Antibody variants against a bacterial YdhG-like domain-containing protein

The site on this YdhG-like domain-containing protein is crowded with lysines and arginines, set on strands and loops around exposed tyrosines. An antibody Fv that covers it has to make up for the water it strips from those charged and polar groups. All structures and changes in binding described here come from computation, not measurement.

Target sequence: MAENKTKATDASIDAYIASRANAQQAADCLVLMTLLEKLTQHAPKMWGPSIVGFDSYRYTYDSGRSGEAPLAGFAIRGRELVVYLSCEDNDEPLFAKLGKHKMSKSCLYFKQLADLDLSVLEQLIVNSIQSVKRRYG

Starting Fv: VH: EVQLVQSGAEVKKPGASVKVSCKASGYTLDDDDMHWVRQAPGQGLEWIGGIDPDYDETFYRRKFQGRVTMTADTSTSTVYMELSSLRSEDTAVYYCAREGSTTGVIAYWGQGTLVTVSS VL: DVQVTQSPSSLSASVGDRVTITCRSSESGDPIFNFNYLSWYLHKPGKAPQLLIYEVDTRASGVPDRFSGSGSGTDFTLTISSLQPEDFATYYCQQLYDEFRTFGQGTKVEIK

Predicted complex (target, then binder):
Amino acid sequence: MAENKTKATDASIDAYIASRANAQQAADCLVLMTLLEKLTQHAPKMWGPSIVGFDSYRYTYDSGRSGEAPLAGFAIRGRELVVYLSCEDNDEPLFAKLGKHKMSKSCLYFKQLADLDLSVLEQLIVNSIQSVKRRYG
Amino acid sequence: EVQLVQSGAEVKKPGASVKVSCKASGYTLDDDDMHWVRQAPGQGLEWIGGIDPDYDETFYRRKFQGRVTMTADTSTSTVYMELSSLRSEDTAVYYCAREGSTTGVIAYWGQGTLVTVSS
Amino acid sequence: DVQVTQSPSSLSASVGDRVTITCRSSESGDPIFNFNYLSWYLHKPGKAPQLLIYEVDTRASGVPDRFSGSGSGTDFTLTISSLQPEDFATYYCQQLYDEFRTFGQGTKVEIK
């Protein structure tokens, strides 16, 4: 059976944040954890060495290989925070109101939550969760 | 139109310091990270480090830690790179560059500043 | 530190040839959402570097479609489908890993 090497683990989230985040990022991570736990109804778990994930779903490649991924999640990437989003075409108006950010494929990058409209971010995450559930059940 | 205009060529002796300036126009300096990259004669591109003017944060390649200082003056839309304790190996063209809207991309480059270190 | 190695170091080709340059990184990107911070740059003597490809396979604005990028994991390729006289240059791949940017050593393309 072929498996994705990045999977949920029992590794300490507190240790991850302490090792990677500055004080402002650590505070933002706590906000993100509270928000994502609320929206997914699941406690966070580490996925591989660098992703804090909430819930999970199974996907299948066109080749027939499958894997697991977190339903929602975030990461600390240097001096930026990353929130993983499965975006829809009709999300463009929300990104216009979100605040200072960058996108790279399905990754939303930002320096701090204070730069974002948190209610808009919440809606984007809700839309992402719904999109994933529609596609992967 | 985004433009990055760098200060002119410098000739320095070993042990001295050099400060290269990079003036930005066509955008707000505090929007994106600014980077410095150099190329010594016959060598490839080498990333030195960068500065986030919005948060006044710097990040340097370990090799340059302790010798490089990057600063920004948002009132004049200018970033600076100062390299101290110069050696002949520091002879290079130094480029400033601006990160683009996509993470990890250095999209806009200055014209380069030749720094020559010779006795 | 991330190490990035390009191959070949130099090559000679004729106008119209297909050219392939490879780039290998010591660190893979994040595998879960299949994102990569690998880009390609063109650098001509006396000019500033120019972005060609970002995110592995996306052409920058104004870059001709004869340039394409591909790859995944640690192995990446820049292809010039039909070499033109203006493509004489040195090409660099660059990977962002965390906050550090690492360029390959460069591939010099000489036109016969």

Numbering runs sequentially along each chain, with no antibody scheme applied. Each variant is made from and compared with the reference, the best design so far, which at first is the starting Fv.

The first variant carries light-chain p.Phe35Glu in CDR-L1, where the phenylalanine rests against target Tyr84. The swap is predicted to improve binding, and this variant becomes the reference. The glutamate forms a salt bridge with target Arg77, hydrogen-bonds to Tyr84 and Tyr109, and lies against Tyr84 and Cys107. A carboxylate can satisfy the arginine and the tyrosine hydroxyls, which probably outweighs the salt bridges that heavy-chain Asp33 and Asp52 lose with target Arg79.

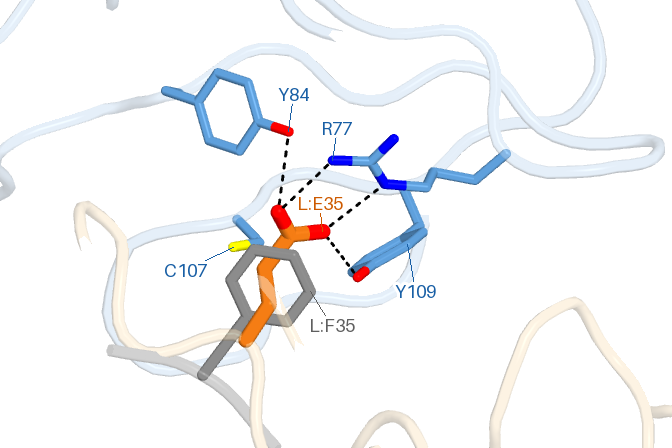
Light-chain p.Phe35Glu is shown with the old side chain gray, the new one orange, and target Arg77, Tyr84, Cys107 and Tyr109 blue. These views use one predicted model apiece and draw its polar contacts as dashes; the text follows the consensus of the predictions, so the two can differ.

Heavy-chain p.Tyr55Arg in CDR-H2 comes with light-chain p.Pro31Glu in CDR-L1. The tyrosine lies against target Lys111 and Gln112 and hydrogen-bonds to Asp115, while the proline grazes target Asn4 and Thr6. The pair is predicted to be advantageous, and both swaps are kept. The arginine hydrogen-bonds to target Gln24 and Gln112, despite nearing the positive Arg79, and the glutamate only brushes target Glu3 and Lys5. The new hydrogen bonds may help, but neither swap is tested alone.

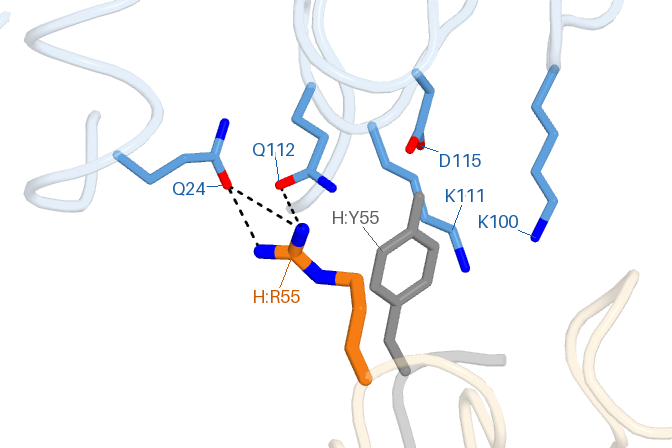
Heavy-chain p.Tyr55Arg is shown with target Gln24, Lys111, Gln112 and Asp115.

Heavy-chain p.Thr103Trp in CDR-H3 is paired with light-chain p.Glu99Asp in CDR-L3. The threonine touches target Tyr109, and the glutamate sits against target Gly78 and Arg79, holding the latter by a salt bridge and a hydrogen bond to its backbone. Binding is predicted to improve, so both swaps enter the reference. The tryptophan spreads over target Glu80, Lys102, Ser104 and Tyr109, and its backbone hydrogen-bonds to that of Met103. The aspartate keeps the glutamate's contacts, though close to the negative target Glu80. Broader packing is a plausible reason, but the credit cannot be divided.

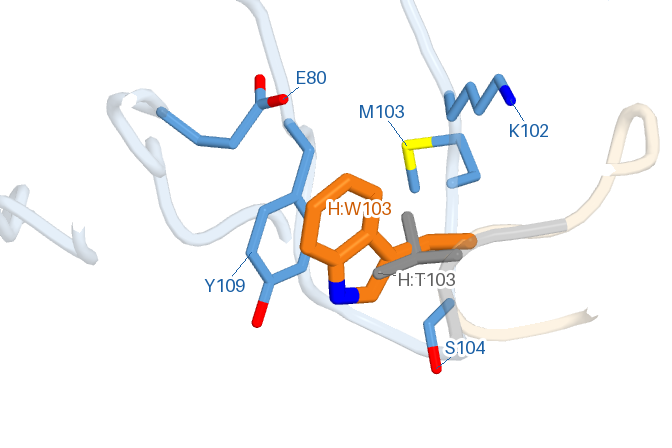
Heavy-chain p.Thr103Trp appears among target Glu80, Lys102, Met103, Ser104 and Tyr109.

Heavy-chain p.Arg55His and light-chain p.Glu35Trp replace the arginine bonded to target Gln24 and Gln112 and the glutamate that engages target Arg77, Tyr84 and Tyr109. Together they are predicted to impair binding, and neither is kept. The histidine takes up the contacts of the original tyrosine. The tryptophan lies across target Ser50, Ile51, Ala75, Arg77 and Tyr84, with a backbone hydrogen bond to Arg77. Its extra packing may not repay the lost salt bridge and tyrosine bonds, although the histidine could share the blame.

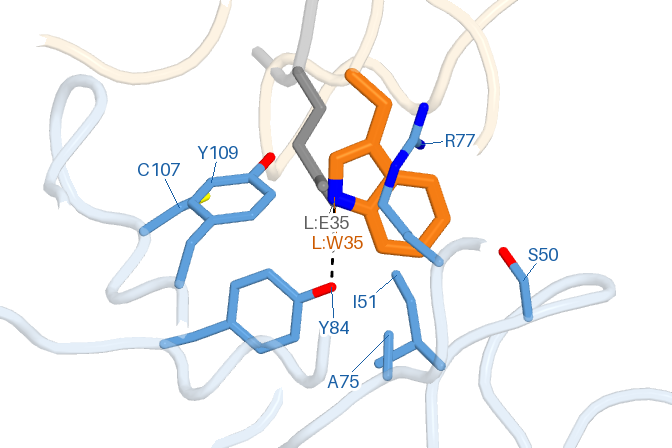
Light-chain p.Glu35Trp is drawn with target Ser50, Ile51, Ala75, Arg77 and Tyr84.

In CDR-H2, heavy-chain p.Asp52Gln replaces an aspartate salt-bridged to target Lys111. This is predicted to be damaging, so the aspartate stays. The glutamine still touches target Lys111 and hydrogen-bonds to both it and Arg79, which suggests that neutral hydrogen bonds are a poor substitute for a charge pair here.

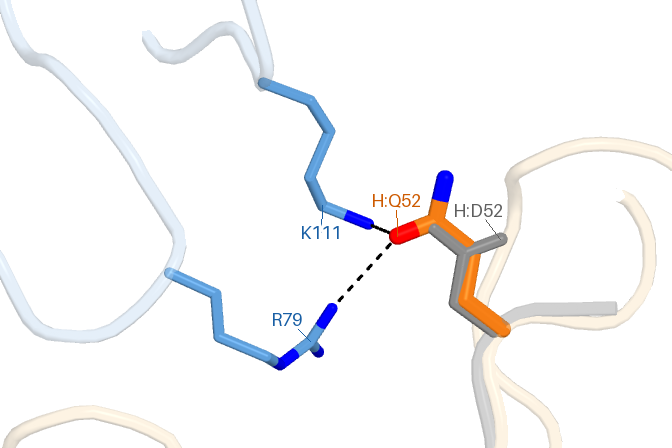
Heavy-chain p.Asp52Gln is shown beside target Arg79 and Lys111.

Heavy-chain p.Trp103Phe changes the ring that covers target Glu80, Lys102, Ser104 and Tyr109. Predicted binding is about the same, and the reference stands. The phenylalanine retains contact with target Glu80 and Tyr109 and the backbone bond to Met103, so the wider reach of tryptophan seems dispensable.

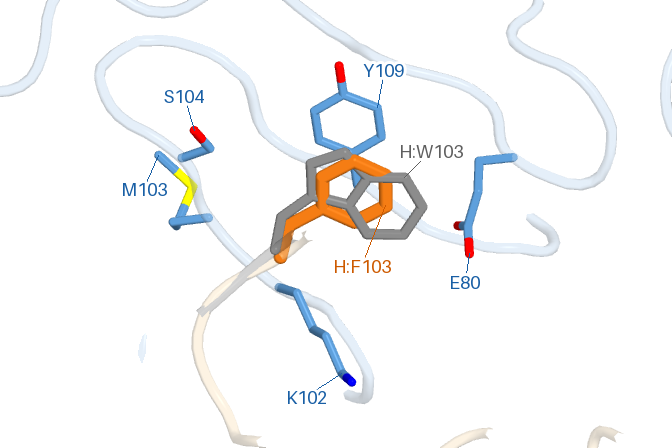
Heavy-chain p.Trp103Phe is drawn with target Glu80, Lys102, Met103, Ser104 and Tyr109.

Heavy-chain p.Ser101Arg in CDR-H3 accompanies light-chain p.Ile32Phe in CDR-L1. The serine skims target Lys102, and the isoleucine nestles against target Thr6, Trp47, Ala69 and Pro70. The combination is predicted to be tolerated, without a gain, and is not adopted. The arginine hardly reaches the target, while the phenylalanine keeps target Thr6 and Ala69 and trades Trp47 and Pro70 for Tyr59, perhaps an even exchange.

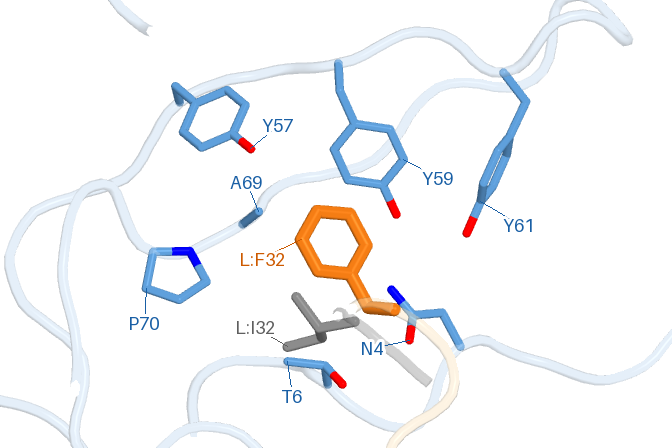
Light-chain p.Ile32Phe appears with target Thr6, Tyr59, Ala69 and Pro70.

Heavy-chain p.Phe59Pro replaces a CDR-H2 ring that leans on target Arg79. The swap is predicted to be neutral and is not carried forward. Proline touches the same arginine, so this contact apparently needs no aromatic ring.

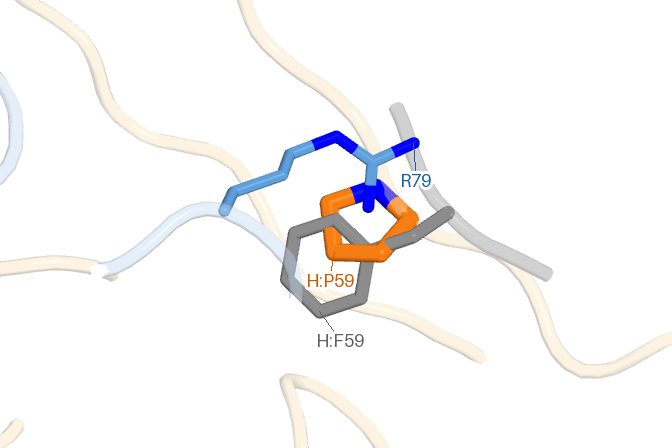
Heavy-chain p.Phe59Pro is shown next to target Arg79.

Light-chain p.Asp99His alters the residue that touches target Gly78 and holds Arg79 by both side chain and backbone, near Glu80. It is predicted to impair binding, and the reference keeps its aspartate. The histidine merely rests on target Arg79. Losing the salt bridge and hydrogen bond probably costs more than any relief from repulsion by target Glu80.

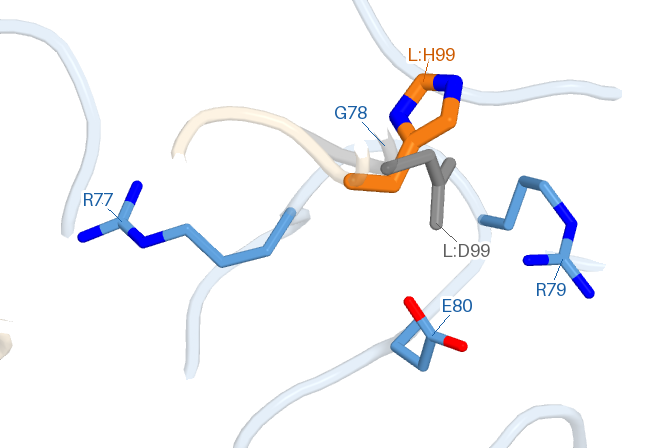
Light-chain p.Asp99His is drawn with target Arg77, Gly78, Arg79 and Glu80.

Another variant combines heavy-chain p.Asp32His, p.Trp103Thr and p.Val105Thr with light-chain p.Tyr37Gln. The CDR-H1 aspartate pairs with target Lys102, the tryptophan covers the patch around target Tyr109, and the CDR-H3 valine has no lasting contact. The CDR-L1 tyrosine touches target Ser104 and hydrogen-bonds to Tyr109. The set is predicted to leave binding much as it is, and none of it is kept. The histidine hydrogen-bonds to target Lys102 and the glutamine to target Tyr109. Heavy-chain Thr103 still meets target Lys102, Ser104 and Tyr109, while heavy-chain Thr105 stays clear. Most partners remain engaged, which may explain the balance.

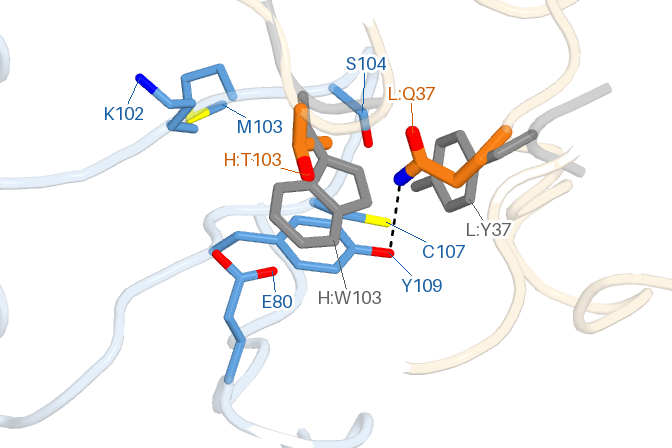
Heavy-chain p.Trp103Thr and light-chain p.Tyr37Gln appear with target Glu80, Lys102, Ser104 and Tyr109.

Heavy-chain p.Glu57Asp shortens a CDR-H2 acid paired with target Arg79, and light-chain p.Tyr37Ile replaces the ring against target Ser104 and Tyr109. These swaps are predicted to be tolerated, leaving the reference unchanged. The aspartate preserves the salt bridge, whereas the isoleucine makes only glancing contact, suggesting that the light-chain tyrosine is not essential.

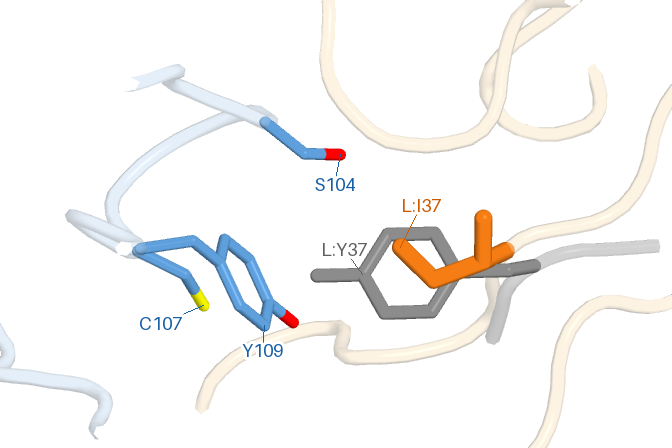
Light-chain p.Tyr37Ile is shown with target Ser104, Cys107 and Tyr109.

Heavy-chain p.Asp32Tyr exchanges the CDR-H1 acid that pairs with target Lys102. Little change in binding is predicted, and the aspartate is retained. The tyrosine and heavy-chain Glu99 now lie against that lysine, while heavy-chain Gly100 loses its backbone bond to it. Packing may compensate for the lost polar contacts.

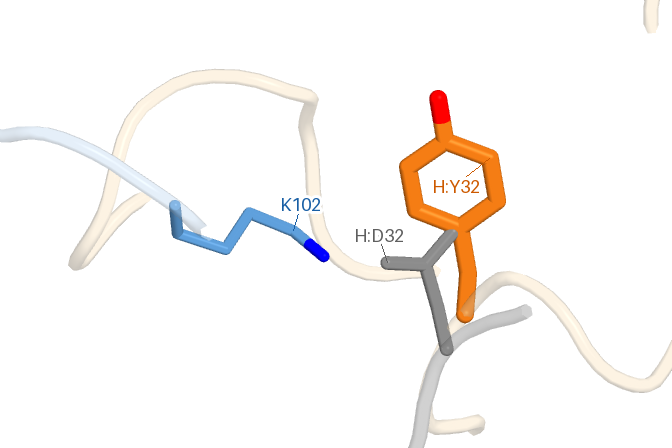
Heavy-chain p.Asp32Tyr is drawn beside target Lys102.

Heavy-chain p.Phe59Tyr adds a hydroxyl to the ring on target Arg79. It is predicted to be neutral and is left out. Tyrosine makes the same contact as phenylalanine and proline, consistent with an undemanding position.

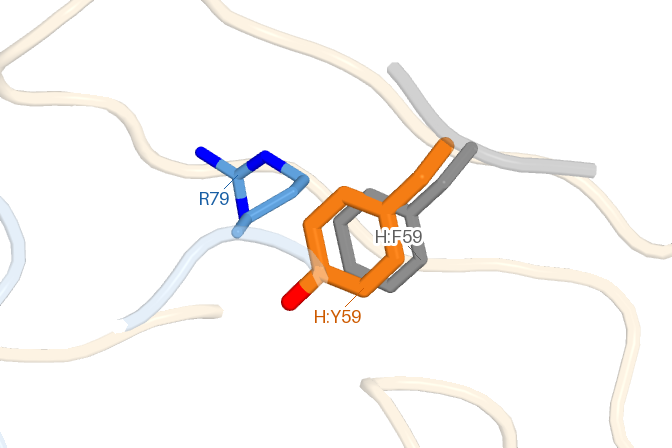
Heavy-chain p.Phe59Tyr appears with target Arg79.

Heavy-chain p.Asp52Glu and p.Ser101Ile are combined with light-chain p.Asp30Gly in CDR-L1 and p.Glu55Arg in CDR-L2. In that order, the old residues pair with target Lys111, graze Lys102, touch Ile51, and lie against Ser104 and Lys105. The variant is predicted to be damaging and is set aside. The new glutamate bridges target Arg79 and Lys111, but the isoleucine and glycine make no stable contact. The arginine keeps a hydrogen bond to target Ser104 while placing positive charge beside Lys105. Heavy-chain Asp33 and Glu99 lose salt bridges as others form elsewhere. Repulsion may contribute, though no single cause is isolated.

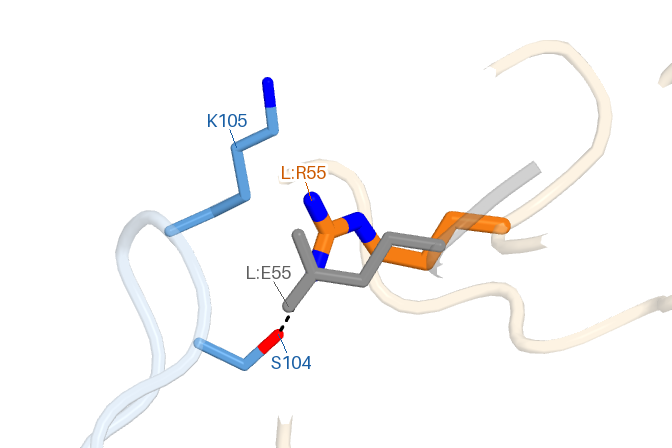
Light-chain p.Glu55Arg is shown with target Ser104 and Lys105.

Heavy-chain p.Asp30Thr, p.Trp103Ser and p.Gly104Arg come with light-chain p.Tyr37Gln. The CDR-H1 aspartate bonds through its backbone to target Lys100, and the tryptophan covers target Glu80, Lys102, Ser104 and Tyr109. The neighbouring glycine has no lasting contact, and the light-chain tyrosine meets target Ser104 and Tyr109. This variant is predicted to improve binding and becomes the reference. The threonine keeps the backbone bond, the serine makes one to target Lys102, and the glutamine hydrogen-bonds to target Ser104. The arginine now lies across target Glu80, Lys102 and Tyr109, and heavy-chain Thr102 takes over the backbone pairing with target Met103. CDR-H3 seems to cover much the same patch from a different position, although the gain belongs to the four swaps together.

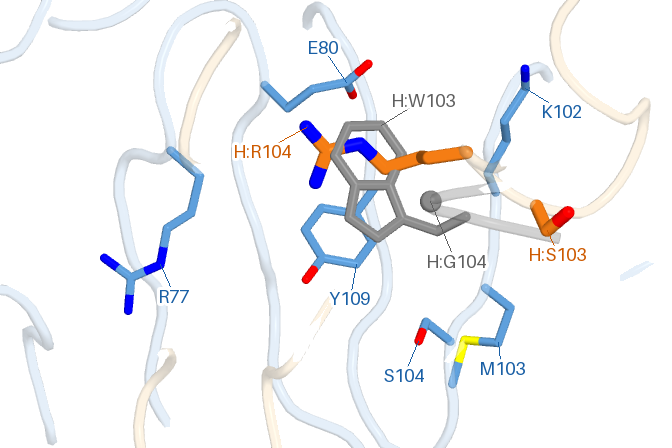
Heavy-chain p.Trp103Ser and p.Gly104Arg are drawn with target Glu80, Lys102, Met103, Ser104 and Tyr109.

This last variant is the best overall and is predicted to bind far better than the start. It carries heavy-chain p.Asp30Thr, p.Tyr55Arg, p.Thr103Ser and p.Gly104Arg, with light-chain p.Pro31Glu, p.Phe35Glu, p.Tyr37Gln and p.Glu99Asp.

Final Fv: VH: EVQLVQSGAEVKKPGASVKVSCKASGYTLTDDDMHWVRQAPGQGLEWIGGIDPDRDETFYRRKFQGRVTMTADTSTSTVYMELSSLRSEDTAVYYCAREGSTSRVIAYWGQGTLVTVSS VL: DVQVTQSPSSLSASVGDRVTITCRSSESGDEIFNENQLSWYLHKPGKAPQLLIYEVDTRASGVPDRFSGSGSGTDFTLTISSLQPEDFATYYCQQLYDDFRTFGQGTKVEIK

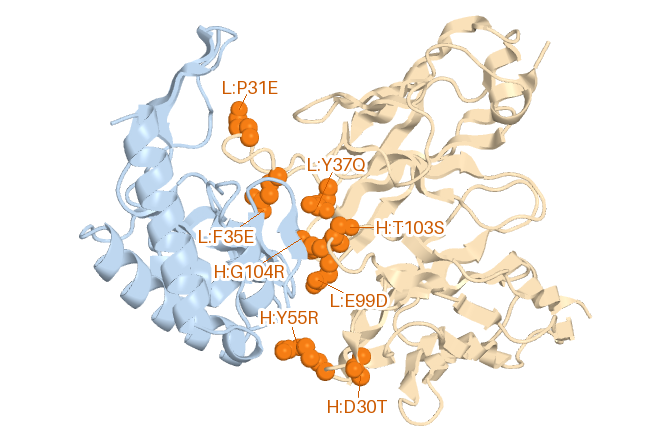
The whole final complex is shown with the target pale blue, the binder pale orange, and side chains that differ from the start as orange spheres.

The predictions favor a binder that meets this target's basic residues with well-placed acids. The clearest cases are light-chain Glu35 at target Arg77 and Tyr84, light-chain Asp99 at target Arg79, and heavy-chain Asp52 at target Lys111. On evidence from combined swaps, they also favor a long hydrogen-bond donor such as heavy-chain Arg55 near target Gln24 and Gln112, and a CDR-H3 that pairs with the backbone of target Met103 while laying a large side chain over Glu80, Lys102 and Tyr109. Heavy-chain positions 32, 59 and 103 and light-chain position 37 accept varied side chains. The predictions argue against trading the three key acids for neutral or aromatic residues, even ones that touch more of the target, and less certainly against a positive charge beside target Lys105.